Researcher: The target is a NERD domain-containing protein from Lactobacillus crispatus: MKRKLSILIKELRNERELPKIKERILEKGKRPVGINKDFGKDMRTKYLIDNEKKIPHEIDLFYKKDDTLIIYDLKDYEIPFSLAALSKVKKKLNGEAGKLLRLKKLILENIDCFIEAIGFEFNKVNVGILLTRDINNVSNACGVDVLAIQEFNDHIGEYI

The starting design is an 88-residue minibinder: SQSERADILLAAMRRVVRLARRRGGDDAAFRALSRRVMKEDTRAEGMDVADADIDELADLMLEMPKADGIDFDETGEFLEQAVLRIAQ

Structure prediction before any mutation:
Amino acid sequence: MKRKLSILIKELRNERELPKIKERILEKGKRPVGINKDFGKDMRTKYLIDNEKKIPHEIDLFYKKDDTLIIYDLKDYEIPFSLAALSKVKKKLNGEAGKLLRLKKLILENIDCFIEAIGFEFNKVNVGILLTRDINNVSNACGVDVLAIQEFNDHIGEYI
Amino acid sequence: SQSERADILLAAMRRVVRLARRRGGDDAAFRALSRRVMKEDTRAEGMDVADADIDELADLMLEMPKADGIDFDETGEFLEQAVLRIAQ
Repeated sequence: MKRKLSILIKELRNERELPKIKERILEKGKRPVGINKDFGKDMRTKYLIDNEKKIPHEIDLFYKKDDTLIIYDLKDYEIPFSLAALSKVKKKLNGEAGKLLRLKKLILENIDCFIEAIGFEFNKVNVGILLTRDINNVSNACGVDVLAIQEFNDHIGEYI
Repeated sequence: SQSERADILLAAMRRVVRLARRRGGDDAAFRALSRRVMKEDTRAEGMDVADADIDELADLMLEMPKADGIDFDETGEFLEQAVLRIAQ
């Protein structure tokens, strides 16, 4: 029960944060942007574009920047107060980054299907992780951008 | 057991949140979705959950995203307590 409650609470926190991020992006100019996109129903594959296979991969946030599809997953990790706790957070981040890099490869290998599903043209893909809590010493540790929502918001012109 | 019933209820609540996210809509739509989905999912597992209890959980799930800090944490505690009571 505690684990499933924790998951629900994290989902409810995301319901609070994602609309705020989308609004901030749109305040800086009209552009293609979305939240809570579920490619699993349309694509149904973990690593291939195929509407016949079930691959539930939900994207928390996406938007267009020039010719690039920008994708962020939102994560809510506890702030680590020990080297052991920090190491655990970095390990989780490396795992999530690996999933995002596989998604990037899948999108680029099947770009026309994803253009149709998402509704705009792009020829590049960047993936990253937004943290709800500002955790030091984890940025870009795993080949994707890792940044706090506060950093994204404070310097939003650099990221959109 | 209570634990199993709580897990069934939490899974149903998560499905409500996911469906509401995709559909959008107002609070009334969320409550209507909550009644349909939670009744369906709990009855499939042999649970009979009262409409008033479903409404209480829906109200708590609607309030958590609106709250910050201590209010968010308190709402989470109320949600846990309601789930445990309903799962008894």

Where do they meet?

Modeller: Mainly along the target's N-terminal stretch. Binder helices 1, 3 and 4 cover its hydrophobic M1, L5, I7, L8, I9 and L12, which are flanked by charged K4, E11, R13, E15 and R16. Every structure and binding effect here is computed, not measured.

Researcher: If the binder carried D7I/D68Y, would binding get stronger?

Modeller: No, it is predicted to weaken sharply, with no reliable pose. Binder D7 hydrogen-bonds to the target's M1 backbone and lies against its K4, while loop residue D68 pairs with target R16. Isoleucine cannot make that hydrogen bond and tyrosine lacks the charge, so either could be responsible.

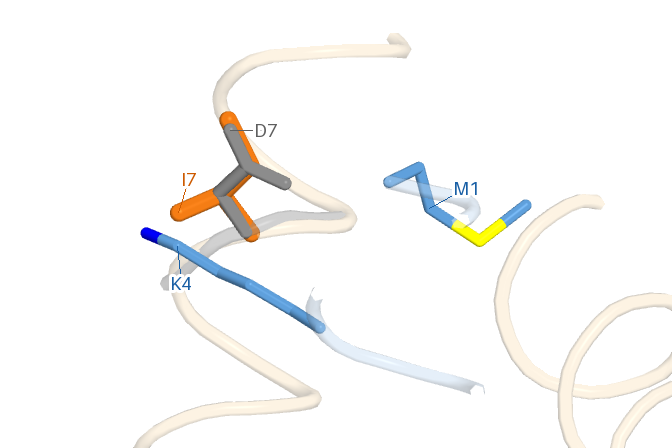
D7I laid onto the earlier pose beside target M1 and K4, with the old side chain gray, the new one orange and target residues blue. The close-ups each come from a single predicted structure, whose polar contacts are dashed; the discussion ignores those that don't recur across predictions.

Researcher: Where does E63R/G69E land relative to the start?

Modeller: Above it in predicted binding, becoming the current lead. Position 63, in helix 3, has no lasting target contact before or after, and loop position 69 still only grazes target R16. Elsewhere, binder F72 gains target L12 and binder D73 pairs with target R13, while binder R14 and R21 lose some contacts. Any benefit looks indirect.

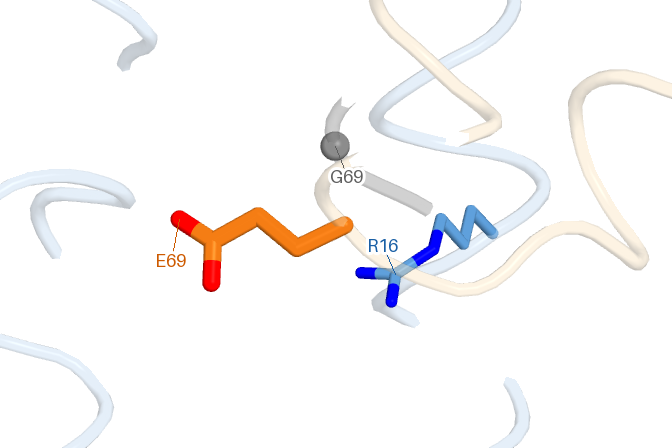
G69E beside target R16.

Researcher: Would P65D/L79F raise or lower binding?

Modeller: Most likely lower it greatly; the pose becomes uncertain. P65, in helix 3, rests on target E15 and R16, and L79, in helix 4, brushes target L8, I9 and L12. Aspartate might repel E15, or phenylalanine might crowd the hydrophobic patch.

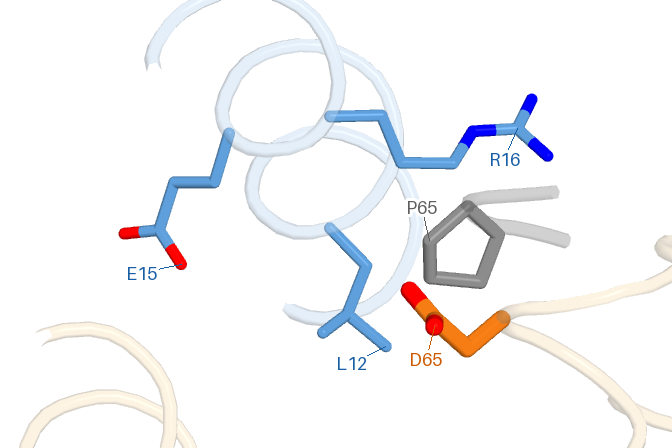
P65D with target L12, E15 and R16.

Researcher: Does D7Q/E69W hold the target more firmly than the current lead?

Modeller: No, far less firmly by prediction, with no dependable placement. Glutamine can hydrogen-bond, but is longer than D7 and uncharged beside target M1 and K4. Tryptophan adds bulk near target R16. This round cannot separate the two.

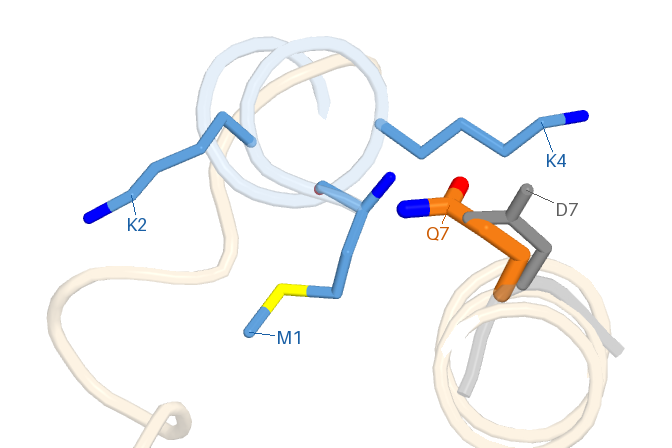
D7Q laid onto the earlier pose near target M1, K2 and K4.

Researcher: Would M64I strengthen binding?

Modeller: No, the model has it weakening greatly and finds no convincing pose. M64, in helix 3, nestles against target I9 and L12. Isoleucine is also hydrophobic, but shorter and branched near the backbone, so reach and shape probably matter.

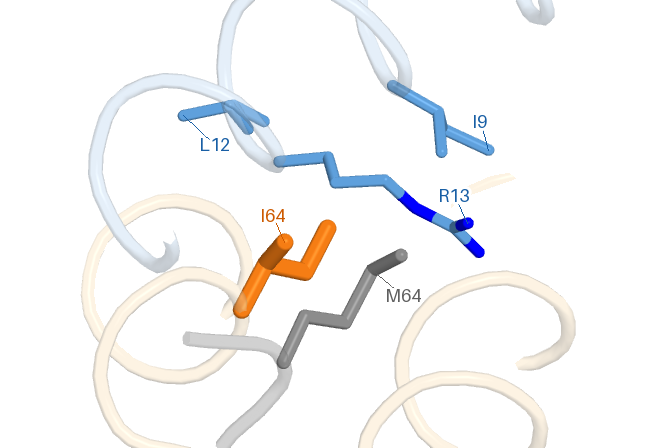
M64I with target I9, L12 and R13.

Researcher: Where does E69W alone land?

Modeller: Far below the current lead in predicted binding, without a trustworthy pose. E69's faint contact with target R16 hardly explains that. Since glycine and glutamate both fit, the loop may not accommodate a large aromatic ring.

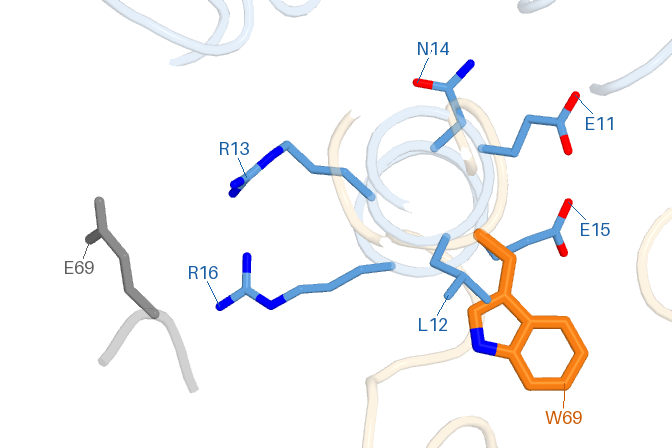
E69W laid onto the earlier pose near target residues E11 through R16.

Researcher: Should L10R raise or lower binding?

Modeller: Lower it steeply, most likely, and no pose is well supported. L10, in helix 1, sits against target M1, K4 and L5. Arginine would presumably bury a charge there, close to the positive K4.

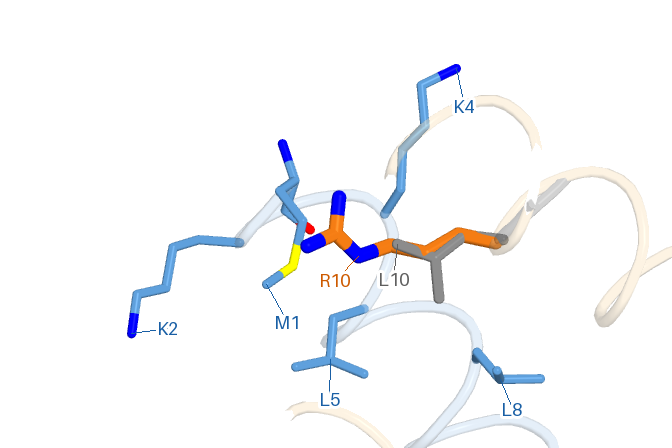
L10R laid onto the earlier pose among target M1, K4, L5 and L8.

Researcher: Does P65M give a firmer hold?

Modeller: Yes, a firmer one is predicted, making this the current lead. Proline touches target E15 and R16; methionine touches L12 and E15, plausibly adding hydrophobic cover over L12. Binder R21 also regains its packing on target E15 and hydrogen bond to N36, and pairs with target D60.

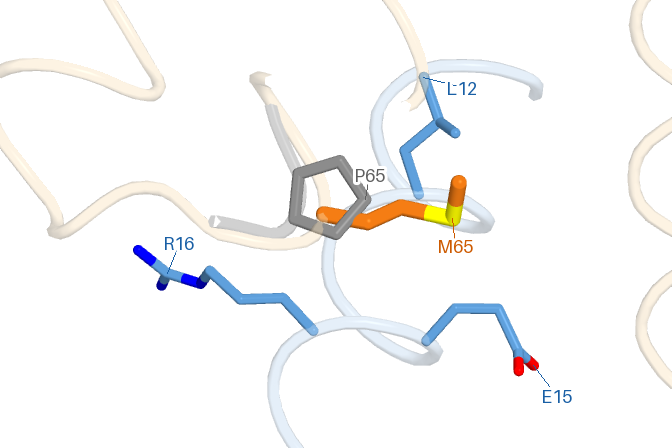
P65M with target L12, E15 and R16.

Researcher: With A11D/R22K, would binding get stronger?

Modeller: No, it is expected to stay about the same, so neither is kept. In helix 1, A11 has no steady contact, whereas D11 forms a salt bridge with target K4, but binder D7 loses its own bridge to that lysine. K22 gives up R22's bridges to target D38 and E58 and its backbone hydrogen bond to target K41. Gains and losses may cancel.

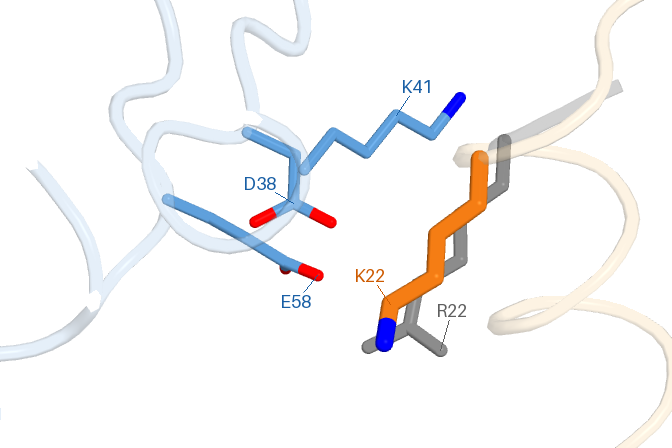
R22K with target D38, K41 and E58.

Researcher: How does R18W/D68G compare with the current lead?

Modeller: Its predicted binding falls far below, with the pose in doubt. R18, in helix 1, has no persistent target contact, and D68 now hydrogen-bonds to target R16 through the backbone, which glycine could also do. The contacts leave this unexplained, though glycine may loosen the loop.

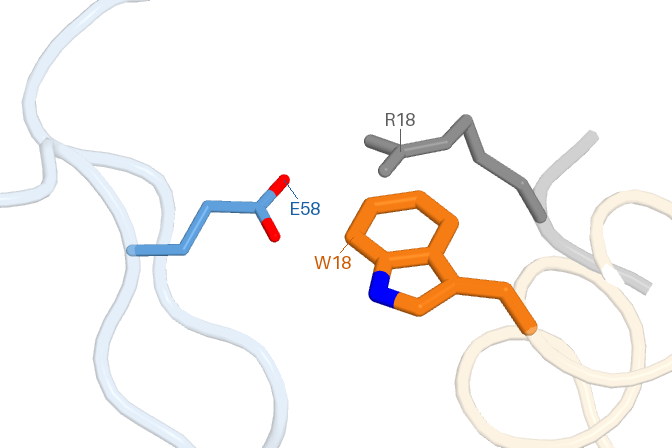
R18W with target E58.

Researcher: Which way would L10R/M64N move binding?

Modeller: Far down, most likely, with no credible pose. Both put polar groups against hydrophobic target residues: M1 and L5 at binder position 10, I9 and L12 at 64. L10R alone already costs heavily, so asparagine's share is unknown.

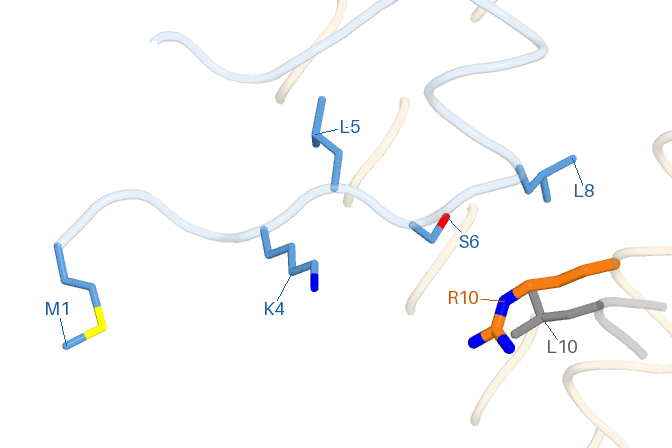
L10R among target M1, K4, L5 and L8.

Researcher: Is the target held more firmly with D68N/L84I?

Modeller: No, much less firmly in the model, which cannot place the binder reliably. Asparagine removes the loop's negative charge near target R16, and isoleucine reshapes the helix 4 contact that L84 makes with target M1. Both look conservative, and the cause is unclear.

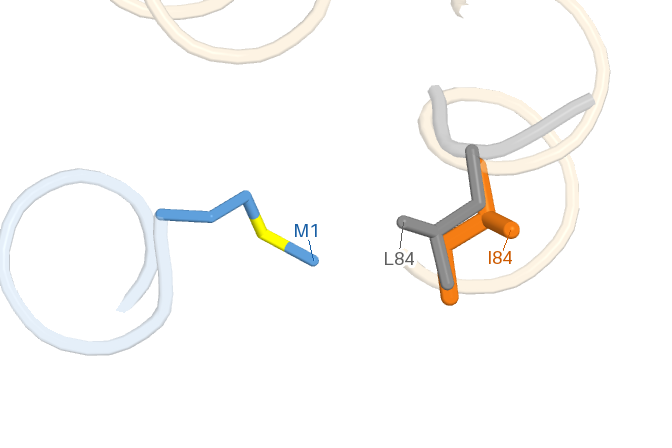
L84I laid onto the earlier pose beside target M1.

Researcher: Would D7W/M61F make binding stronger?

Modeller: No, a large drop is predicted, with no settled pose. Tryptophan gives up D7's acidic group, which engages the target's M1 backbone and K4. Phenylalanine puts a rigid ring where flexible M61, in helix 3, meets target L12. Either might disrupt the fit.

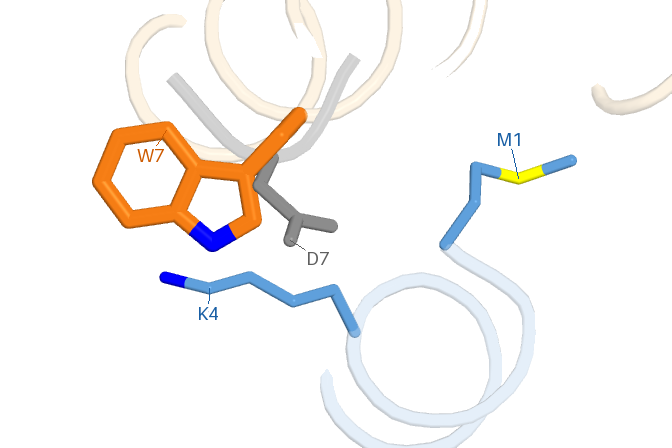
D7W beside target M1 and K4.

Researcher: Where does M13A land?

Modeller: On par with the current lead in predicted binding, and it is not carried forward. Alanine at this helix 1 position still touches target L8, suggesting that methionine's extra length adds little.

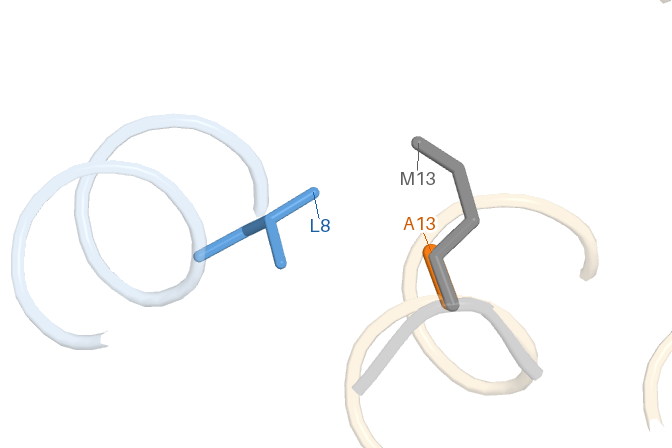
M13A beside target L8.

Researcher: Would D7M/M61Y be expected to raise or lower binding?

Modeller: Lower it greatly, most likely, leaving the pose unresolved. Methionine cannot reproduce D7's polar bonds to target M1 and K4, and tyrosine brings a ring and hydroxyl to M61's spot against target L12. The blame cannot be divided.

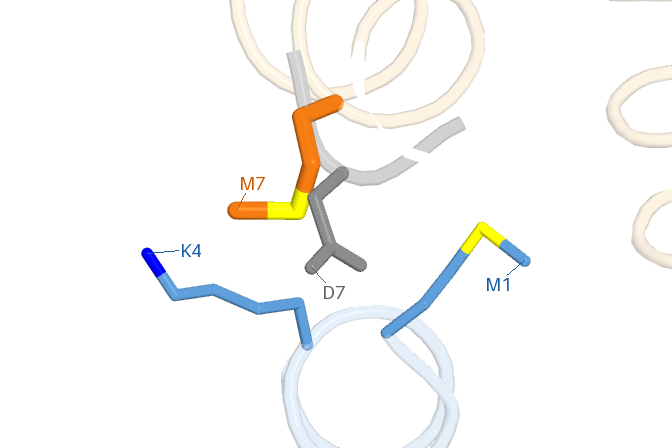
D7M beside target M1 and K4.

Researcher: Does R14I/A67G bind more firmly?

Modeller: Yes, by prediction, and it becomes the current lead. In helix 1, I14 loses arginine's salt bridge to target E11, but keeps target I7 and L8 and adds K4. Loop residue G67 retains alanine's backbone hydrogen bond to target R16. Binder A11 now reaches target K4, and binder V17 and R18 reach target E11, although D7's salt bridge and R21's bonds to target N36 and D60 disappear. Closer hydrophobic packing is a plausible reason, but neither mutation is isolated.

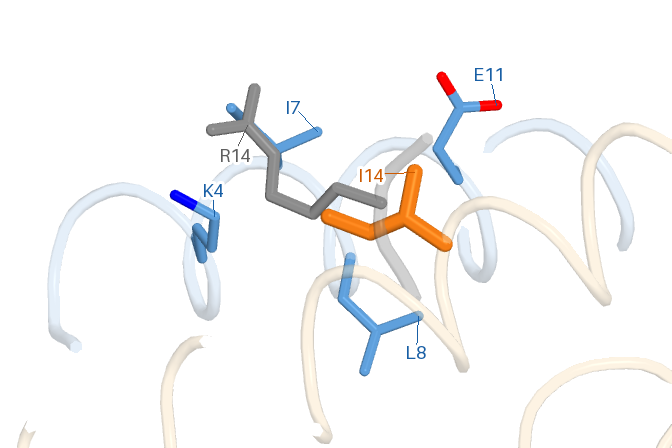
R14I with target K4, I7, L8 and E11.

Researcher: Would D7E/L10E strengthen binding?

Modeller: No, predicted binding weakens sharply, with no reliable pose. E7 keeps the charge, but its extra length may spoil the hydrogen bond to target M1. E10, though complementary to target K4, would replace leucine's packing against target M1 and L5 with a charge.

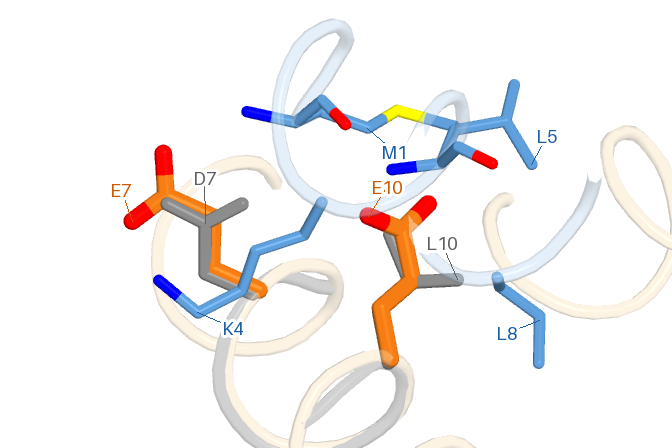
D7E/L10E laid onto the earlier pose near target M1, K4, L5 and L8.

Researcher: Which design is best overall?

Modeller: The one carrying R14I/E63R/P65M/A67G/G69E, with a confidently modelled interface and far better predicted binding than the start: SQSERADILLAAMIRVVRLARRRGGDDAAFRALSRRVMKEDTRAEGMDVADADIDELADLMLRMMKGDEIDFDETGEFLEQAVLRIAQ

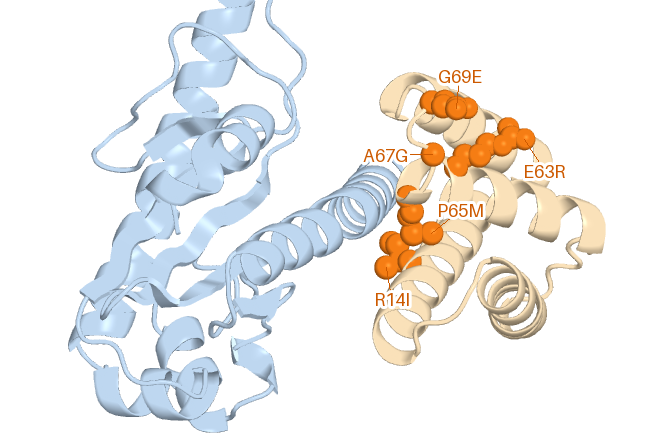
The final complex, with the target pale blue, the binder pale orange and side chains that differ from the start as orange spheres.

Researcher: What does this target want from a binder?

Modeller: The predictions favor well-fitted hydrophobic side chains along its N-terminal helix. Binder L10 and I14 cover the stretch from target M1 to L8, with L84 also on M1. M61, M64, M65 and F72 surround target L12. Position 13 can be as small as alanine.

At the edges, they favor polar partners: binder D7 at the target's M1 backbone, R18 and R21 facing the target's acidic E11 and E15, and a loop backbone that hydrogen-bonds to target R16. Individual salt bridges seem more exchangeable than the packing.

They disfavor charge at binder position 10, branched isoleucine at 64 and bulky tryptophan at 69. Every variant replacing D7 or D68, or placing an aromatic ring at 61, also fares badly, though always alongside a second mutation, so keeping those residues is a more tentative preference.